A histidine on a loop supplies the only aromatic ring in this binding site, among aliphatic and polar side chains from nearby helices, strands and loops. It belongs to the target, a PemK/MazF family toxin from a type II toxin-antitoxin system of Spirochaetota. All structures here are models, and the binding effects estimated from them have not been tested by experiment.

Target sequence: MIEQGQIYWLKEPLEVEKANSIKHPQVVIQHTAINESRIDTVVVCGISTNMARAFDVGNVLLTIGEAGLEKESFVAVGQVSVINKSQFGTMIGKLENFRVQEILDGIMFRARRLKE

The starting design is a 76-residue minibinder: VKIKDLPLKIETNDGAIRAYTYEDGEWELKEVSEDEEVEVPPGFELLLLPLYSKDDDDDKPRYVALPRPKKDDDDQ

Computed backbone of the complex, before any changes:
């Protein structure tokens, strides 16, 4: 069962990542009620350990060990994707719901700041 | 609710928008225009989220309109 806040590796890199073959874990930001439906798509957001970018506008810092993440990480709020449920690989852990709301707010905050 | 009426006014420039909509007790994801009415369940709000894309985008920007529960419904 896919739940909001769950963090997964994907079976294959995202289309935008294919050139580098670099994978990022993805956190589910789609509400669980939608995930429980027959719809086969899930909205996710990338998690990164490239700490040079951690303070880019809207990003959400995670603590070591949070949701099973062994390295210092952040949610890159510019990396929102729609994927198929079949693309999910190994589950890493789950963020608390209030962290997901911070991510959604960060996505919206970044989008407002990039309006030009 | 219409995409163009959402609080965040993002210039879509003919970019594709897909919206999660709740119709007849089922969720579906469908492509919509800014002017098209989108239904969501009571207690949900719709967020327009830009999608991750390459710098050399060969198509227009893409968006997803994602529902989430409203957080301030204690006024009853």
């Amino acid at each position: 069962m896919i739940e909001q806040g769950q963090i997964y590796w994907l079976k294959e890199p995202l289309e935008v990542e294919k050139a580098n073959s670099i994978k990022h874990p993805q956190v589910v930001i789609q509400h669980t009620a939608i995930n429980e439906s027959r719809i086969d798509t899930v909205v996710v957001c990338g998690i990164s350990t490239n700490m040079a970018r951690a303070f880019d506008v809207g990003n959400v810092l995670l603590t070591i060990g949070e949701a099973g993440l062994e390295k210092e990480s952040f949610v890159a709020v510019g990396q929102v994707s729609v994927i198929n449920k079949s693309q999910f690989g190994t589950m890493i852990g789950k963020l608390e719901n209030f962290r997901v709301q911070e991510i959604l707010d960060g996505i919206m905050f970044r989008a407002r700041r990039l309006k030009e | 609710v219409k995409i163009k009426d959402l609080p965040l006014k993002i210039e879509t420039n003919d970019g594709a928008i897909r919206a999660y909509t709740y119709e007849d007790g089922e969720w579906e994801l469908k492509e919509v225009s800014e002017d098209e009415e989108v239904e969501v369940p009571p207690g949900f709000e719709l967020l327009l989220l830009p999608l991750y894309s390459k710098d050399d985008d060969d198509d227009k920007p893409r968006y997803v309109a994602l529902p989430r529960p409203k957080k301030d419904d204690d006024d009853q």

Every substitution is in the binder, and the residues it contacts are the target's. Each round modifies the best design so far, initially this one.

What do D14->G, D56->E and R68->I do together? Only R68, on strand 4, has steady contacts: a hydrogen bond to target Q101, a salt bridge with D105 and packing against L104.

Result: Predicted binding is about unchanged, and the starting design stays. I68 only grazes target L104, so the arginine's polar bonds seem dispensable in this combination.

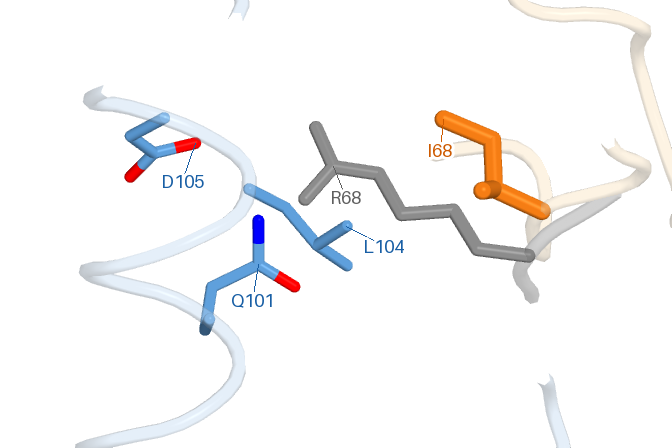
R68->I near target Q101, L104 and D105, with the old side chain gray, the new one orange and target residues blue. These views use one predicted model apiece and draw its polar contacts as dashes; the text goes by what most predictions agree on, which may be fewer bonds.

How does the design respond to F44->L, Y52->F and P67->W? Binder F44 rests on the target's histidine, H31, and P67 on I34. Loop residue Y52 lies against target V16 and Q79, with a backbone hydrogen bond to V80.

Result: The variant is predicted to bind more weakly. F52 keeps the tyrosine's contacts, but L44 loses H31 and W67 only brushes the target. The missing ring at 44 may be part of the cost.

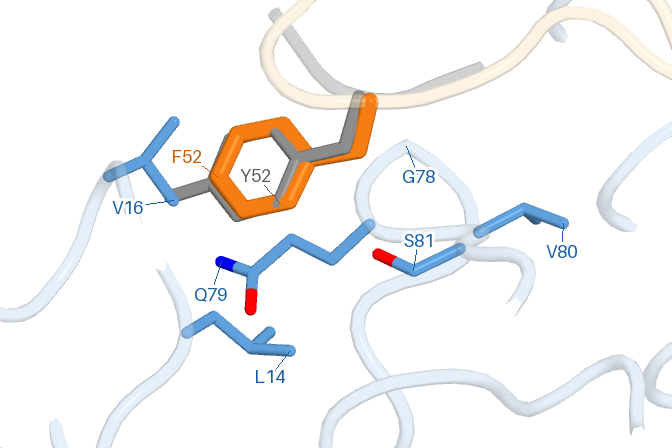
Y52->F beside target V16, Q79 and V80.

What about E34->T, F44->W and K71->R? F44, on strand 3, meets target H31, while the two loop residues have no steady partner.

Result: This is a better predicted binder, and all three substitutions carry forward. W44 keeps target H31, R71 gains Q101, and T34 stays free. A broader ring and a longer reach could both help, though neither is tested alone.

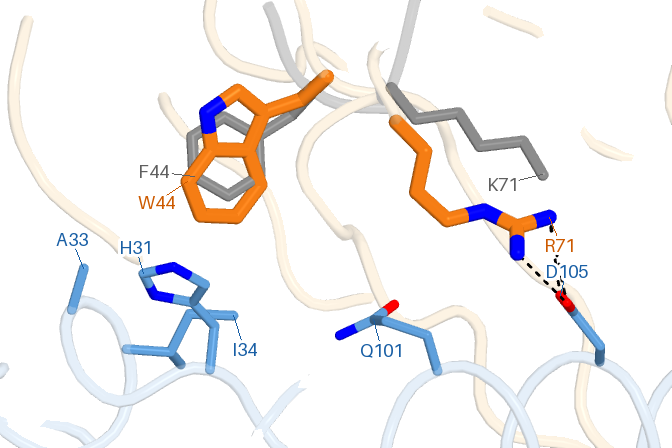
F44->W and K71->R near target H31, I34 and Q101.

Do E11->N, Y22->F and D56->K matter, given that none of these residues steadily touches the target?

Result: The set is computed to be roughly neutral and is not kept. N11 just reaches target K115, and the others remain out of contact.

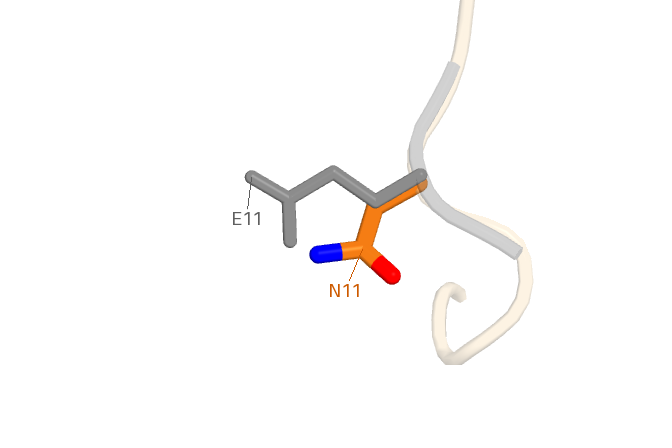
E11->N, with no target residue near enough to draw.

What if E11->N and D56->K come with I10->L and E28->K instead? Binder I10 grazes target K115, and E28 grazes I39.

Result: The design is predicted to bind more tightly and becomes the best design so far. The four positions make essentially the same contacts as before, leaving the gain unexplained.

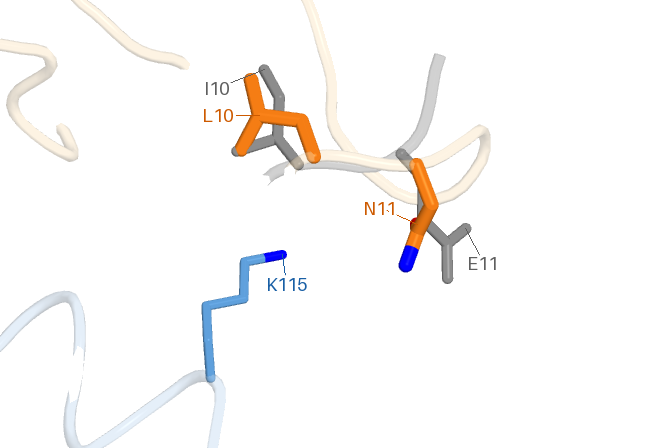
I10->L and E11->N near target K115.

How do D14->W, Y20->N, P50->I and K54->L fare? D14 now forms a salt bridge with target K115, while P50 meets A111 and K54 meets V16. Y20, on strand 1, hydrogen-bonds to target Q30 and T41 and nestles against I34, I39 and V43.

Result: The combination is computed to be unfavorable. N20 retains only target Q30 and I34, the salt bridge disappears, and I50 makes glancing contacts. Asparagine is probably too short to replace the tyrosine, although the other changes may contribute.

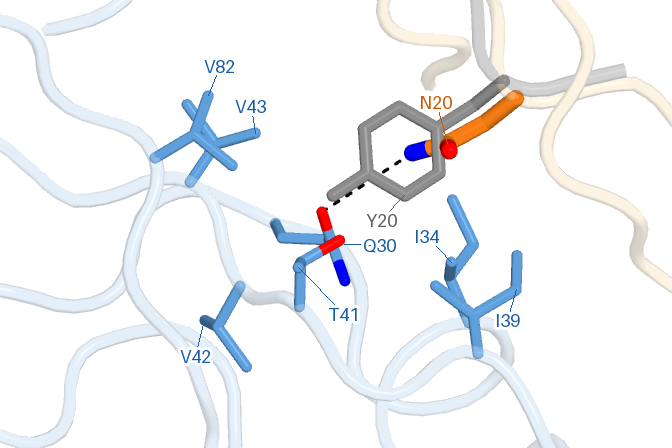
Y20->N among target Q30, I34, I39, T41 and V43.

What follows from R18->E, Y52->R and K54->S? R18 leans on target V82, Y52 on V16 and Q79, and K54 on V16.

Result: Predicted binding holds about level, so nothing is adopted. E18 loses its contact and S54 nearly does. R52 keeps the packing and the backbone bond to target V80 and adds a salt bridge with E17, which may offset those losses.

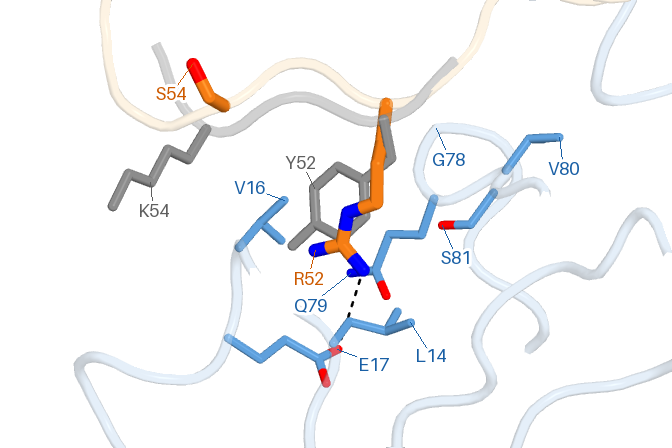
Y52->R and K54->S near target V16, E17, Q79 and V80.

Where do D14->Q, R18->Y, V64->I and R71->H lead? D14 pairs with target K115, R18 touches V82, V64 sits against V43 and V82, and R71 meets Q101.

Result: They give a poorer predicted binder. I64 keeps both valines, but Q14 and Y18 have no steady partner and H71 hardly reaches target Q101. Losses around the rim are a plausible cause.

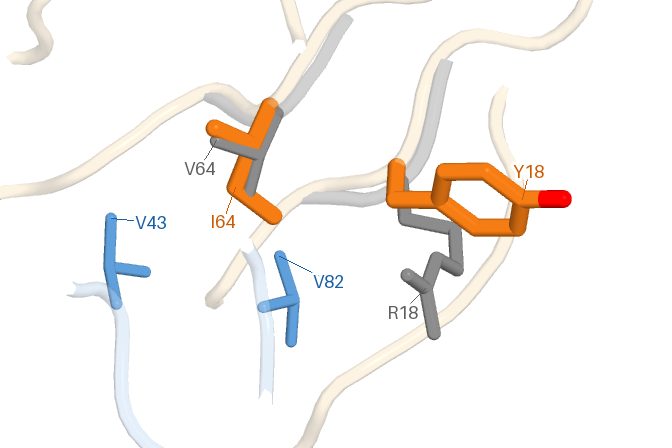
V64->I and R18->Y near target V43 and V82.

And L8->M, K28->Q, V64->I and R68->N? Loop residue L8 covers target A111, R112 and K115, and K28 skims I39. V64 meets the two valines, while R68 bonds to target Q101 and D105.

Result: Binding is predicted to weaken. M8 keeps only target A111, I64 keeps only V82, and N68 trades its partners for Q4. Since losing R68 was tolerated earlier, the thinner packing may matter more.

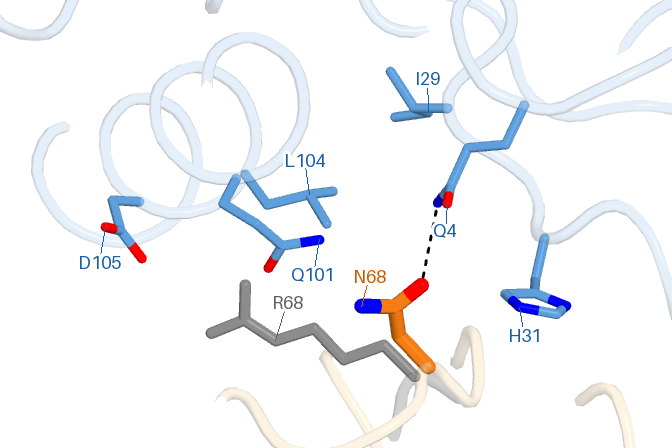
R68->N near target Q4, Q101 and D105.

What is the effect of L8->I, R18->H, W44->F and L66->R? L8 lies on the target helix bearing A111, R18 on V82, and W44 on H31 and I34. L66, on strand 4, fits against target I29, Q30 and V43.

Result: This variant is predicted to bind far more weakly, and the model cannot place it reliably. A charge in leucine's largely nonpolar niche is a reasonable suspect, but there are no trustworthy contacts to check.

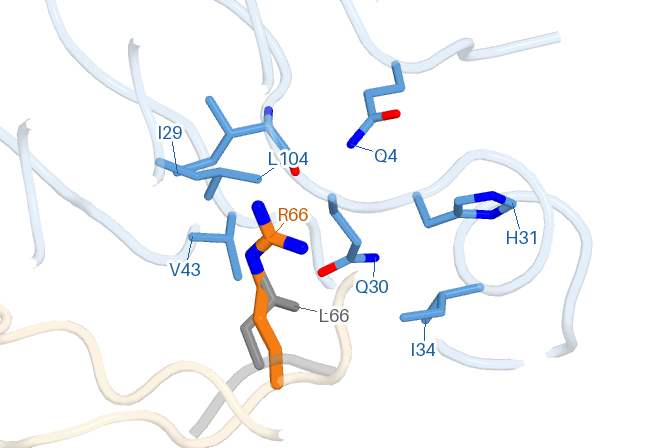
L66->R near target I29, Q30 and V43, with the variant overlaid on the earlier pose.

How do L10->I, W27->F and Y63->W compare? L10 and Y63 only brush target K115, whereas W27, on strand 2, covers I34, S37 and I39.

Result: The trio is computed to be unfavorable. F27 keeps all three partners, but I10 and W63 lose touch, as do binder D14 with target K115 and binder L66 with target I29. The cost may be spread over several small losses.

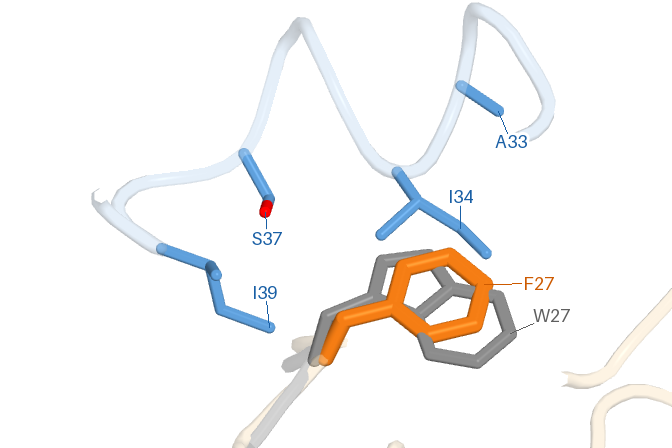
W27->F against target I34, S37 and I39.

What happens with Y20->Q, W27->N and K28->L? The two aromatic residues share target I34 and I39, with Y20 also bonding to Q30 and T41. K28 sits at the edge of I39.

Result: This is a much poorer predicted binder. Q20 keeps only target Q30 and I39, and N27 only I34. Smaller polar side chains probably leave this hydrophobic patch poorly covered.

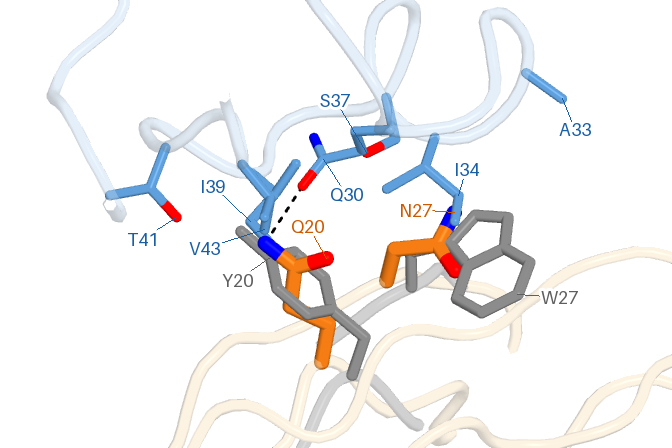
Y20->Q and W27->N near target Q30, I34, I39 and T41.

What comes of Y20->K, L48->F, V64->T and P69->D? Y20 and V64 both touch target V43, L48 grazes M108, and P69 rests on H31.

Result: The set is computed to be strongly unfavorable, with no dependable binding arrangement. Adding charge or polarity at three packing positions could explain this, though their shares cannot be separated.

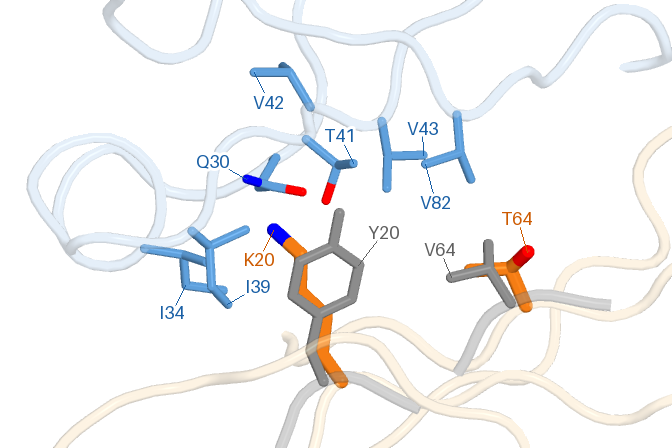
Y20->K and V64->T near target T41, V43 and V82, with the variant overlaid on the earlier pose.

How does Y52->R do alongside L48->V and R71->K? Y52 lies on target V16 and Q79, L48 skims M108, and R71 touches Q101.

Result: The design is predicted to bind more weakly, despite salt bridges from R52 to target E17 and from K71 to D105. Binder L8 and D14 both lose target K115. R52 was tolerated before, so its companions seem the likelier cause.

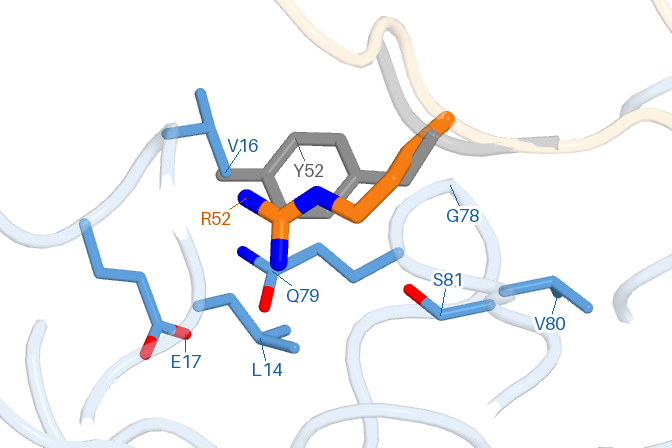
Y52->R near target V16, E17 and Q79.

What do R18->S, L48->M, K54->Y and P67->Y bring? R18 meets target V82 and K54 meets V16, while L48 and P67 lightly touch M108 and I34, respectively.

Result: Predicted binding is much weaker. Y54 adds target E15, but S18 loses V82, and contacts elsewhere with K115 and I34 drop away. These changes do not clearly account for so large a decline.

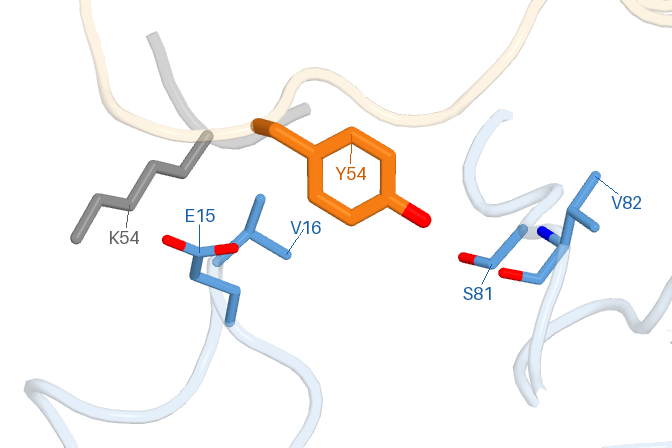
K54->Y near target E15 and V16, with the old binder overlaid on the new pose.

What about L10->A, R18->D, Y20->F and E26->I? L10 grazes target K115, R18 touches V82, Y20 bonds to Q30 and T41, and E26 forms a salt bridge with R38.

Result: The variant is a far poorer predicted binder. F20 preserves the packing but, lacking a hydroxyl, loses both hydrogen bonds. The other three positions lose their contacts too, so the hydroxyl is a likely contributor rather than a proven cause.

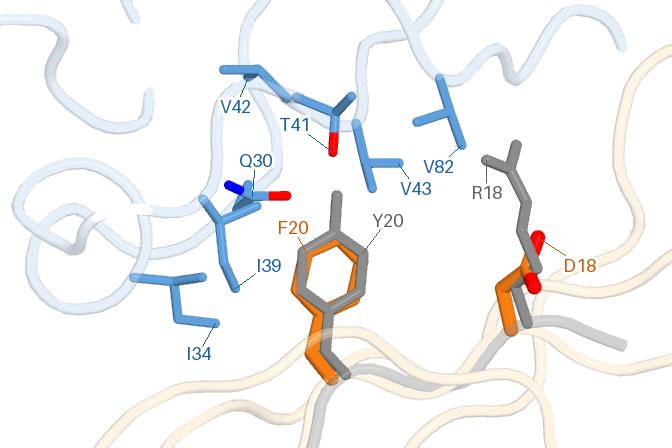
Y20->F and R18->D near target Q30, T41, V43 and V82.

How do L8->N, K9->S and D14->G affect things? All three loop residues reach target K115, K9 only faintly, and L8 also covers A111 and R112.

Result: They are computed to be unfavorable. N8 contacts target M108 and R112 but leaves A111 and K115, and G14 has no salt bridge. The loop's hold on this helix probably loosens. D14->G was tolerated in the first round, when D14 had no partner.

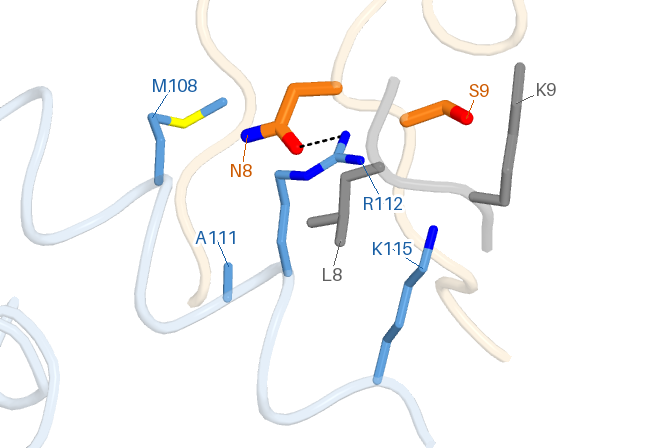
L8->N and K9->S near target M108, A111, R112 and K115.

The best design overall comes from round five and carries I10->L, E11->N, E28->K, E34->T, F44->W, D56->K and K71->R. It is predicted to bind much more tightly than the start, with a confidently modeled interface.

Final sequence: VKIKDLPLKLNTNDGAIRAYTYEDGEWKLKEVSTDEEVEVPPGWELLLLPLYSKDKDDDKPRYVALPRPKRDDDDQ

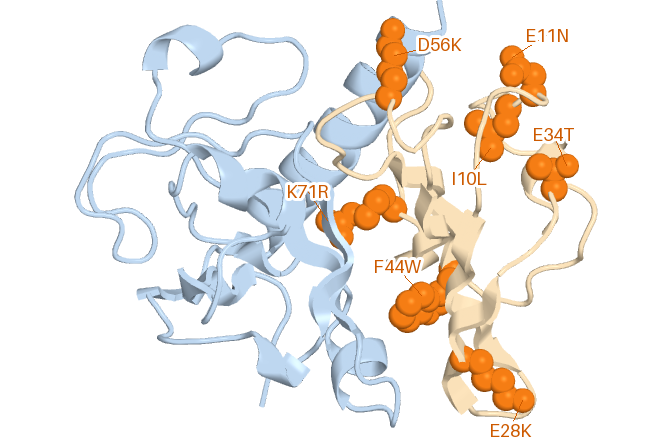
The final complex, with the target pale blue, the binder pale orange and side chains that differ from the start as orange spheres.

Because substitutions always come in groups, lessons about single positions remain inferences. The predictions favor a tyrosine at binder position 20, bonding to target Q30 and T41 while covering I34, I39 and V43. They also favor tryptophans at 27, over target I34 and I39, and at 44, against H31. Aliphatic side chains suit binder 64 and 66, over target V43, and binder 8, near A111. Binder leucines 47, 49 and 51, never varied, cover target L104, I107, M108 and V80 to V82.

At the rim, the favored design pairs acidic binder residues 14 and 26 with target K115 and R38, and places arginine 71 against Q101. Binder 52 keeps its backbone bond to target V80 with tyrosine, phenylalanine or arginine. The predictions argue against replacing the tyrosine at 20, putting polar or charged groups in place of the central hydrophobic residues, and assuming that an extra salt bridge is an improvement.